The target is an EF-hand domain-containing protein from Malvaceae.

Target sequence: MGRKFGNTGASGDNKEELKRVFKLYGEKNGVTRLYKDDLKNAFEYLGALMPTYKAASALRYIDTDNSGYISGDELEALVEYARSSGFR

Starting antibody Fv, numbered sequentially along each chain: VH: QVHLVQSGAEVKEPGSSVTVSCKASGGNIRKSRISWVRQAPGQGLEWMGGIIPKFEIITSAQRFQGRVTFTADESTTTVYMDLSSLRSDDTAVYYCARIPLYRTDSGSLRITHAFDSWGQGTLVTVSS VL: EIVMTQSPATLSLSSGERATLSCRASRSVGKKLAWYQQKPGQAPRLLIYDASKLATGFSARFAGSGSGTEFTLTISSLQSEDSAIYYCQQQSGWGQFTFGQGTKVEIK

This is the structural model for those sequences.
Amino acid sequence: MGRKFGNTGASGDNKEELKRVFKLYGEKNGVTRLYKDDLKNAFEYLGALMPTYKAASALRYIDTDNSGYISGDELEALVEYARSSGFR
Amino acid sequence: QVHLVQSGAEVKEPGSSVTVSCKASGGNIRKSRISWVRQAPGQGLEWMGGIIPKFEIITSAQRFQGRVTFTADESTTTVYMDLSSLRSDDTAVYYCARIPLYRTDSGSLRITHAFDSWGQGTLVTVSS
Amino acid sequence: EIVMTQSPATLSLSSGERATLSCRASRSVGKKLAWYQQKPGQAPRLLIYDASKLATGFSARFAGSGSGTEFTLTISSLQSEDSAIYYCQQQSGWGQFTFGQGTKVEIK
């Protein structure tokens, strides 16, 4: 069962689409975990000019327990980080 | 190897809608990126948009936003493209095409940037 | 939107000659560029991905090169079965794609 999205990026309200992108790149056997490489690949998909730097920055600001990855629990923070960085 | 089989040719009146289906065999389409590309007679390729069904990720080219809808039926491994408000310049062959999703040994997702499998094409003719 | 421009529009060569097809992007696409071969009445067929990687089923006579905004497809010794239209294609952010307008390769 697919879903329709009309305008991506035009309204600046694509929060759920960002969440879906991060879930795609972070899927690990039924759980969401985004390691540095997963974040790099997600930001590259979103069109980031420097996806490696963006991934490292995201980890620094969001991975508060220094696990080396962003968990499903931290996904909302990651979405807000991406939106504040201009991925709308 | 994934094989994509599309529904048959259609003749449509201006202002109507069309649905073209794309069914996969030989693989799991649910975790694939499926796009639609059209080609008017004697013209080049035009990407319309696509879907990653499992993750409900839908994108479309700006010129088709508002007229095109992409859906999927996970139980039948089929994706659909619906185009509304048809005009004579929508006459084209409509292809579905796939980008596979791979996992590395470490579990990281890899997506290529190219369409490795194409359906046979569906001619949609909009009468003038 | 990233515009892809191909040249020449038509390339007419004799069998055995080297064919060189150009593809230019309006902004950098890195190496996210693919080439497709399309013969009359057929769907396009993936030829080159990631700018330079040859797809399964094609001869090493086909080679892709380039990055950023300038890309080249070379056919080192043109064969009759290579007569087709060749399209380049890029991927940009949010999974957007555009194709070039195509280069028709003909055998004299």
């Amino acid at each position: 069962m697919g879903r329709k999205f009309g305008n991506t990026g035009a309204s600046g309200d694509n929060k759920e689409e960002l969440k879906r992108v991060f879930k795609l790149y972070g899927e690990k056997n039924g759980v969401t975990r985004l390691y540095k490489d997963d974040l790099k690949n997600a930001f590259e998909y979103l069109g980031a000019l420097m996806p490696t730097y963006k991934a490292a920055s995201a980890l620094r600001y969001i991975d508060t327990d220094n696990s080396g990855y962003i968990s499903g629990d931290e996904l909302e923070a990651l979405v807000e980080y991406a939106r504040s960085s201009g991925f709308r | 190897q994934v094989h994509l089989v599309q529904s048959g040719a259609e003749v449509k009146e201006p202002g109507s809608s069309v649905t073209v289906s794309c069914k996969a065999s030989g693989g799991n389409i649910r975790k694939s990126r499926i796009s639609w590309v059209r080609q008017a007679p004697g013209q080049g390729l035009e990407w319309m948009g696509g879907i990653i069904p499992k993750f409900e990720i839908i994108t479309s080219a700006q010129r088709f936003q508002g007229r095109v809808t992409f859906t999927a039926d996970e139980s039948t491994t089929t994706v659909y493209m619906d185009l509304s408000s048809l005009r004579s310049d929508d006459t084209a062959v409509y292809y579905c095409a796939r980008i596979p999703l791979y996992r590395t040994d470490s579990g990281s997702l890899r997506i290529t940037h190219a369409f490795d499998s194409w359906g046979q094409g569906t001619l949609v003719t909009v009468s003038s | 939107e990233i515009v892809m421009t191909q040249s020449p529009a038509t390339l007419s060569l004799s069998s055995g000659e080297r064919a060189t097809l150009s593809c230019r992007a309006s902004r950098s696409v890195g190496k996210k560029l693919a080439w497709y071969q399309q013969k009359p009445g057929q769907a396009p067929r993936l030829l080159i991905y990631d700018a330079s990687k040859l797809a399964t089923g094609f001869s090493a006579r086909f080679a892709g090169s380039g990055s950023g905004t300038e890309f080249t497809l070379t056919i080192s010794s043109l064969q009759s079965e290579d007569s087709a239209i060749y399209y380049c294609q890029q991927q940009s952010g949010w999974g957007q794609f555009t194709f070039g307008q195509g280069t028709k390769v003909e055998i004299k």

All structures and effects on binding described here are computed predictions, not measurements.

The first step combines heavy-chain F55W/G107K, and it ranks far worse than the starting design. Phe55, in CDR-H2, lies against target Lys23, Leu24 and Glu27, while Gly107, in CDR-H3, only grazes target Lys28. The variant has no reliable binding pose, so its contacts cannot be read. Tryptophan may be too bulky, or the new lysine may repel Lys28.

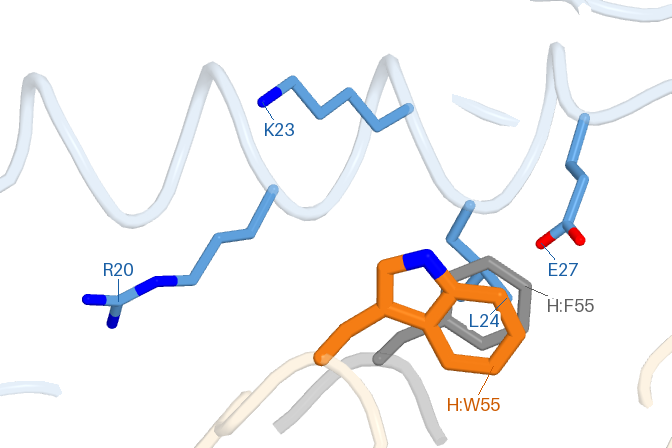
Heavy-chain F55W with target Lys23, Leu24 and Glu27, showing the old side chain in gray, the new one in orange and target residues in blue. Dashes in these pictures mark polar contacts in a single prediction; a bond that most other predictions lack is treated as absent in the text.

Heavy-chain G107L/S108D also underperforms badly in silico, with no dependable placement on the target. Ser108 originally sits at the edge of target Asp37 and Asp38, so an aspartate here would bring like charges together. Replacing the flexible Gly107 could also strain the loop.

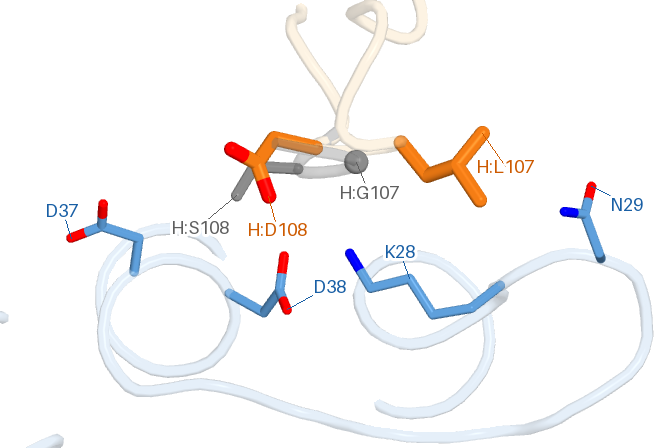
Heavy-chain G107L/S108D with target Lys28, Asp37 and Asp38.

Next, heavy-chain L109R with light-chain K32N ranks far worse. Heavy-chain Leu109 packs against target Leu24 and Tyr25, and its backbone hydrogen-bonds to Asn41. Light-chain Lys32 lightly touches target Glu44, and asparagine removes a positive charge beside that acid. The model cannot settle on a complex, and neither mutation can be blamed individually.

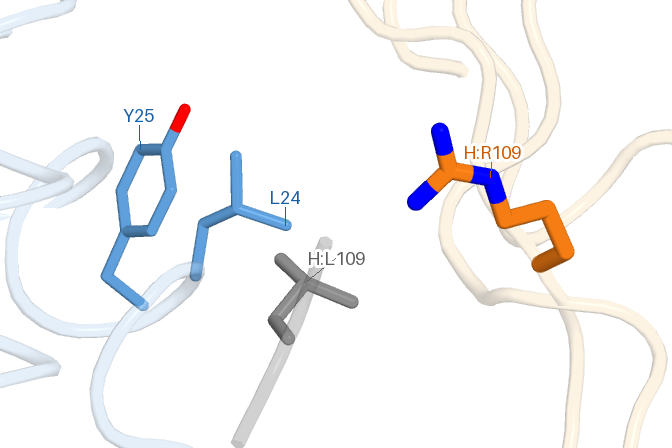
Heavy-chain L109R, overlaid on the earlier pose, with target Leu24 and Tyr25.

With heavy-chain R33W/I57E, the design ranks worse. Trp33 rests against target Tyr45, which Arg33 only brushed. However, Ile57 covered target Arg20, Val21 and Leu24, and Glu57 keeps no lasting contact. The pose shifts, and heavy-chain Phe55 leaves target Lys23. A carboxylate probably suits this largely nonpolar patch poorly, even with an arginine nearby.

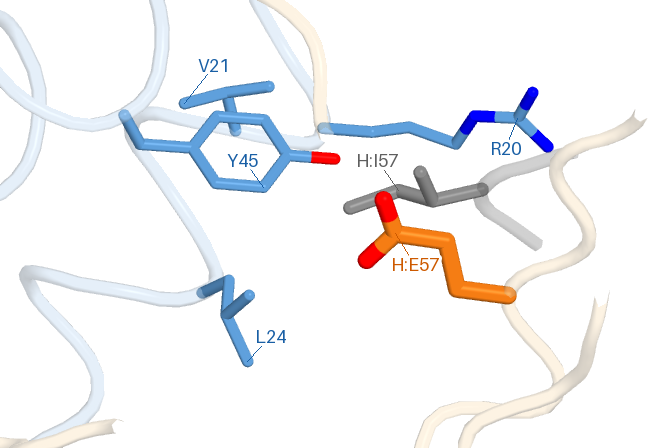
Heavy-chain I57E with target Arg20, Val21 and Leu24.

Heavy-chain I52A/L109T falls far down the ranking and yields no credible pose. Both mutations shorten side chains near target Leu24: Ile52 skims it, and Leu109 lies against both it and Tyr25. The smaller residues may leave this hydrophobic surface poorly covered.

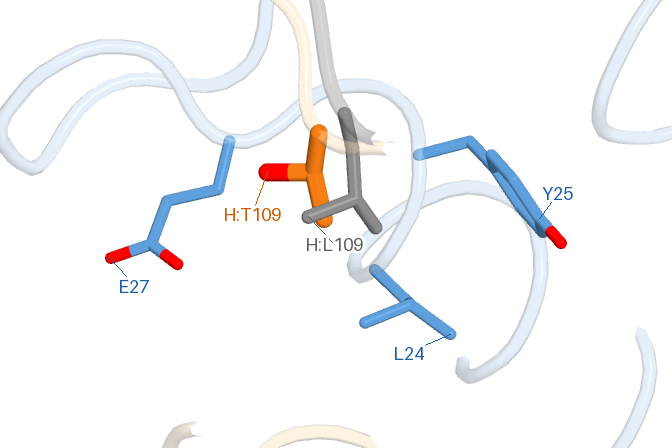
Heavy-chain L109T, overlaid on the earlier pose, with target Leu24 and Tyr25.

The heavy-chain pair F55K/G107R likewise ranks far worse, with its placement uncertain. It gives up the ring against target Lys23, Leu24 and Glu27 and adds positive charges near Lys23 and Lys28. Lys55 could in principle pair with Glu27, but a flexible charged chain is probably a poor substitute for a flat aromatic face.

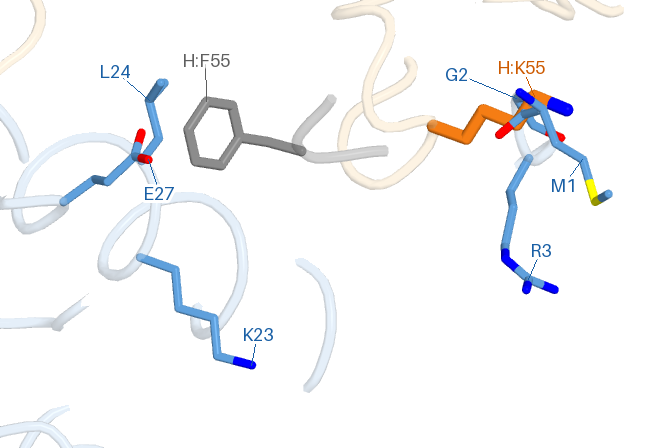
Heavy-chain F55K, overlaid on the earlier pose, with target Lys23, Leu24 and Glu27.

A large drop in rank also follows heavy-chain I58P/S108L. Ile58 originally contacts target Lys4, and proline both shortens its reach and constrains the backbone. Leucine replaces the Ser108 hydroxyl with a hydrophobic group beside target Asp37 and Asp38. Either could be costly, but there is no trustworthy pose to inspect.

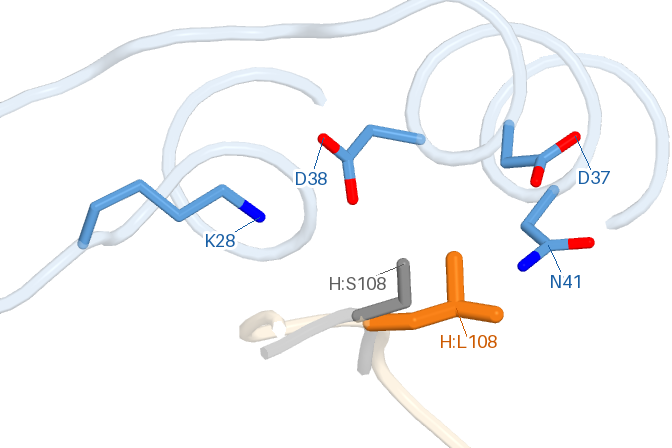
Heavy-chain S108L with target Lys28, Asp37, Asp38 and Asn41.

Heavy-chain F55K, now with light-chain G93S, again underperforms by a wide margin and docks unreliably. Gly93, in CDR-L3, lies just within reach of target Tyr45, Leu46 and Gly47, where a side chain might not fit. Still, a similar result with different partners casts suspicion on Lys55.

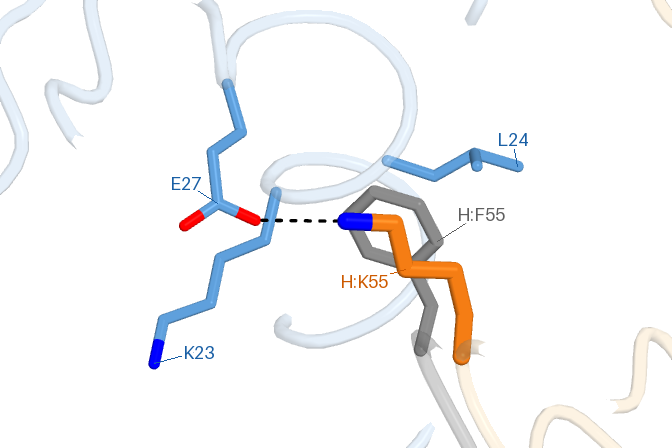
Heavy-chain F55K with target Lys23, Leu24 and Glu27.

The conservative heavy-chain mutations R103K/S108T rank worse. Lys103 retains the arginine's hydrogen bond to the target Glu27 backbone and avoids its close approach to the like-charged Lys28. Thr108 makes only glancing contacts around target Asp37 and Asp38. The pose moves and gains backbone hydrogen bonds with target Arg20 and Lys28, so the contacts do not explain the decline. The starting design remains the best so far.

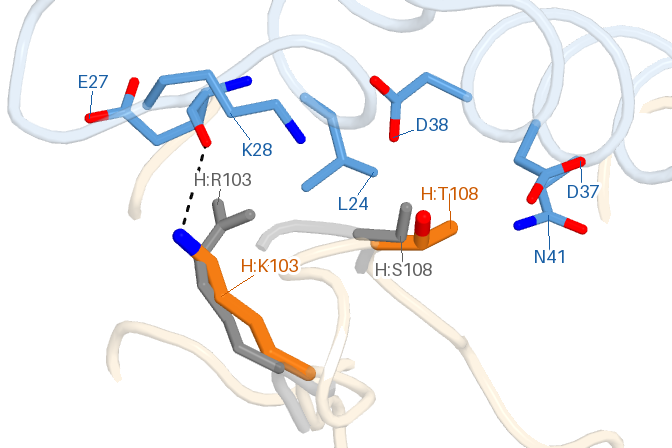
Heavy-chain R103K/S108T with target Glu27, Lys28, Asp37 and Asp38.

Heavy-chain N28S/F55Y outperforms the starting design in silico and becomes the best design so far. Position 28 stays off the target with either residue. Tyr55 preserves the ring's contacts with target Lys23, Leu24 and Glu27 and adds a hydrogen bond to Glu27. Heavy-chain Arg103 also gains one to the target Leu24 backbone. Tyrosine plausibly fits because it adds a polar tip with little extra bulk, although the two mutations are not tested apart.

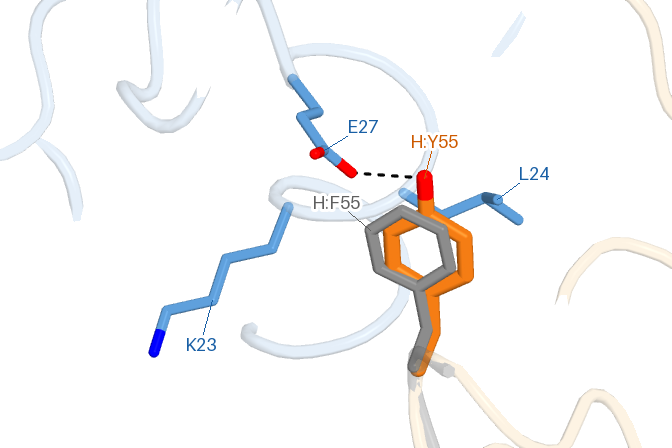
Heavy-chain F55Y with target Lys23, Leu24 and Glu27.

On this background, heavy-chain L101I/L109R ranks better, and both mutations are kept. Ile101 grazes target Leu24 as the leucine did. Arg109 gives up packing with target Tyr25 but still lies along Leu24, and it hydrogen-bonds to the Leu24 backbone, which heavy-chain Arg103 releases. Its own backbone bonds to target Asn41. Elsewhere, heavy-chain Arg33 bonds to target Tyr45, Ile52 closes on Leu24, and Arg103 meets Lys28.

Arginine can offer both a long nonpolar stem and a hydrogen-bonding tip. Its earlier poor showing may therefore reflect the accompanying light-chain K32N or the different background.

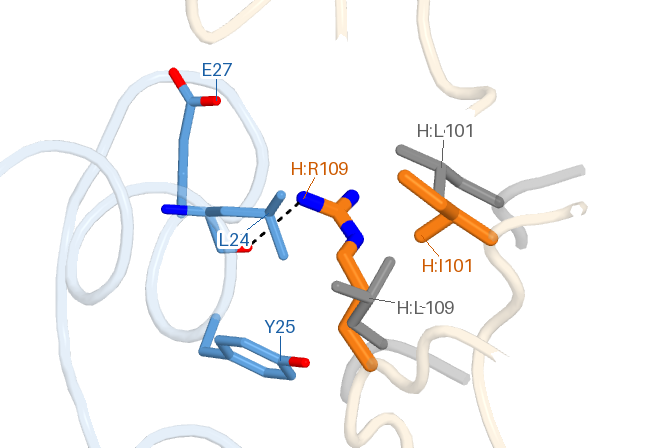
Heavy-chain L101I/L109R with target Leu24, Tyr25 and Glu27.

Heavy-chain I52P/E56D ranks far below the best design so far, and no convincing complex emerges. Ile52 now packs against target Leu24, while Glu56 forms a salt bridge with target Lys4 and a backbone hydrogen bond to Arg20. Proline may distort CDR-H2 or, like alanine, cover Leu24 poorly, and aspartate may be too short to reach Lys4.

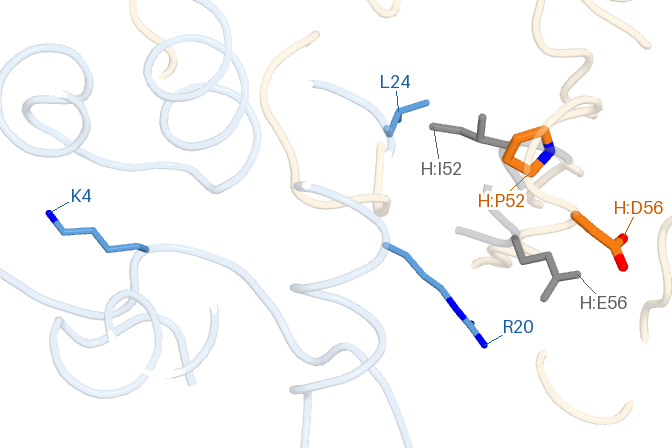
Heavy-chain I52P/E56D with target Lys4, Arg20 and Leu24.

The ranking is essentially unchanged by heavy-chain R110S/I111M, which is not kept. Ser110 removes a positive charge near target Lys40, but Met111 contacts only Tyr45, whereas Ile111 also covered Leu24 and Tyr25. Heavy-chain Ser108 gains a hydrogen bond to target Asp38, while Glu56 loses its salt bridge to Lys4. Gains and losses may roughly cancel.

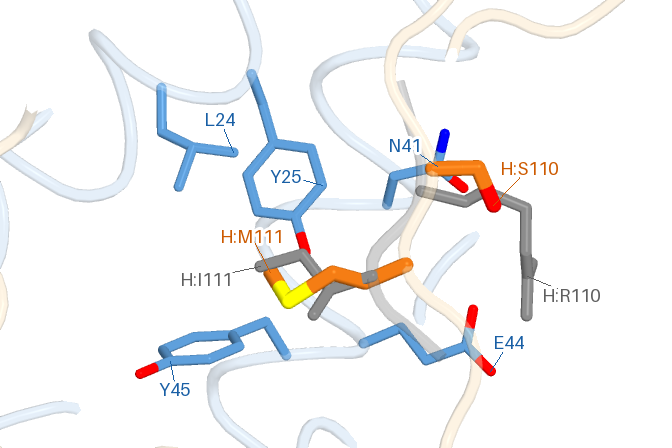
Heavy-chain R110S/I111M with target Leu24, Tyr25 and Tyr45.

Pairing heavy-chain S108A with light-chain G95L makes the design rank far worse. Ala108 lacks the hydroxyl that lay near target Asp37, Asp38 and Asn41. Leu95 presses against target Tyr45, which glycine hardly reached, but heavy-chain Ile52 and Ile111 both lose their packing with target Leu24. The added bulk may gain a peripheral contact at the expense of central ones.

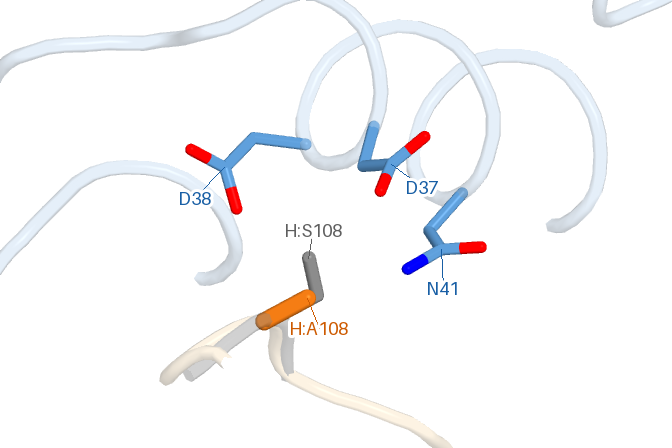
Heavy-chain S108A with target Asp37, Asp38 and Asn41.

Heavy-chain Y55F/S108G underperforms sharply. Phe55 still lies against target Lys23, Leu24 and Glu27 but cannot hydrogen-bond to Glu27, and Gly108 makes only faint contacts. Heavy-chain Glu56, Thr71 and Tyr80 also lose their hold on target Lys4 or Arg3. The result is consistent with a role for either hydroxyl, without separating them.

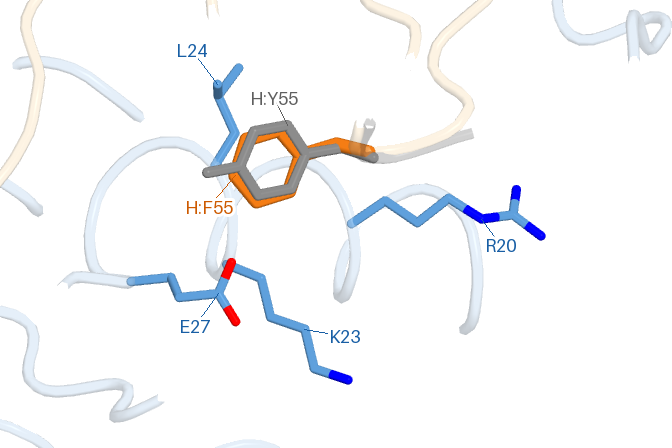
Heavy-chain Y55F with target Lys23, Leu24 and Glu27.

With heavy-chain K31Y/T104D, the design ranks better and becomes the best so far. Position 31 remains clear of the target, and Asp104 only just reaches target Asn41, which threonine did not. Heavy-chain Ser108 gains a hydrogen bond to target Asp38, and light-chain Trp94 meets target Phe87, while the salt bridges from heavy-chain Lys54 and Glu56 disappear. The direct contacts explain little, so the effect may come through loop shape or reduced positive charge.

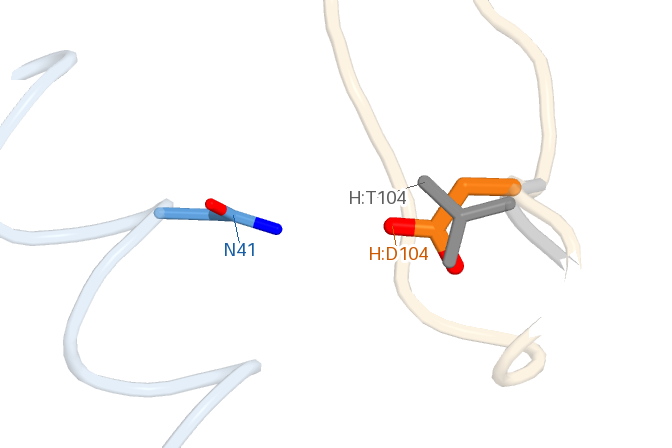
Heavy-chain T104D with target Asn41.

Heavy-chain R33F with light-chain G30R ranks about level and is not adopted. Phe33 loses the arginine's hydrogen bond to target Tyr45 and makes no stable replacement contact. Light-chain Arg30 reaches the target Leu49 backbone with a hydrogen bond, where glycine made no lasting contact, which may offset the loss.

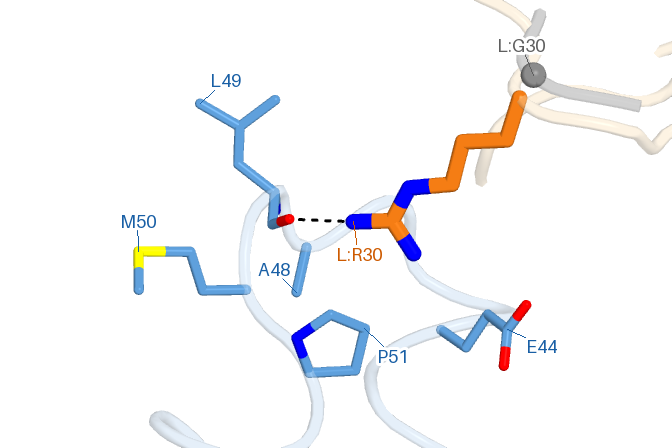
Light-chain G30R with target Glu44, Ala48, Leu49 and Met50.

Combined instead with light-chain K32H, heavy-chain R33F again leaves the rank about the same, and the pair is dropped. Phe33 only brushes target Tyr45. Light-chain His32 still rests against target Glu44, trading the lysine's salt bridge for a hydrogen bond, and heavy-chain Ile52 slips off target Leu24. Together, the two R33F variants suggest that the bond to Tyr45 is dispensable.

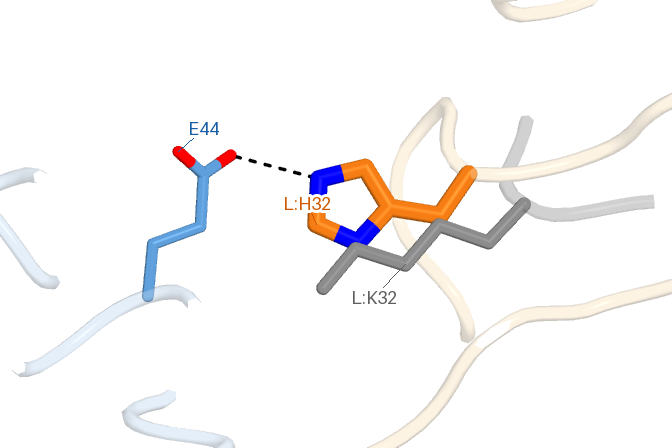
Light-chain K32H with target Glu44.

The best design overall carries heavy-chain N28S/K31Y/F55Y/L101I/T104D/L109R and an unchanged light chain. It ranks far better than the start, and its interface is predicted with confidence.

Final design: VH: QVHLVQSGAEVKEPGSSVTVSCKASGGSIRYSRISWVRQAPGQGLEWMGGIIPKYEIITSAQRFQGRVTFTADESTTTVYMDLSSLRSDDTAVYYCARIPIYRDDSGSRRITHAFDSWGQGTLVTVSS VL: EIVMTQSPATLSLSSGERATLSCRASRSVGKKLAWYQQKPGQAPRLLIYDASKLATGFSARFAGSGSGTEFTLTISSLQSEDSAIYYCQQQSGWGQFTFGQGTKVEIK

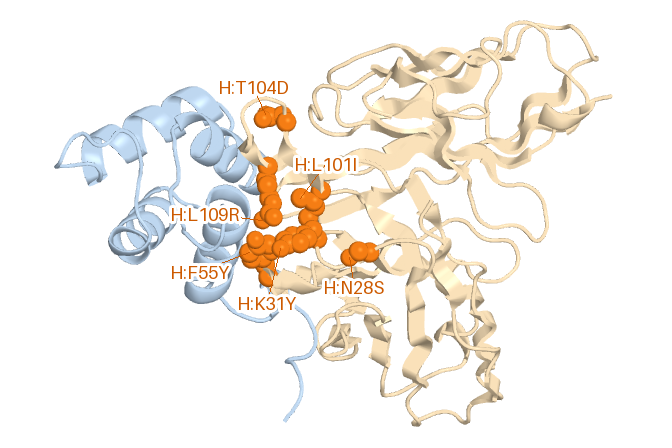
The final complex, with the target in pale blue, the binder in pale orange and side chains that differ from the start as orange spheres.

The predictions favor a binder that covers the helical surface around target Leu24, Tyr25 and Tyr45 with nonpolar groups and forms hydrogen bonds at its edges. Heavy-chain Ile52, Ile57 and Ile111 supply much of that cover. Tyrosine suits heavy-chain position 55, where it packs and bonds to target Glu27. Arginine at heavy-chain 109 covers Leu24 and Tyr25 in the final model while bonding to the target backbone, as does Arg103 at Glu27. A small hydroxyl at heavy-chain 108 suits target Asp38. In the light chain, Trp94 spans target Glu17, Leu18, Leu46 and Phe87, and position 32 appears to suit a hydrogen-bond donor facing Glu44.

The predictions disfavor heavy-chain variants with lysine or tryptophan at 55, alanine or proline at 52, glutamate at 57, proline at 58, threonine at 109, or any tested replacement of Gly107 or Ser108. Because every mutation came with a partner, these preferences remain inferences, and a mutation that ranks poorly in one combination can still rank well in another.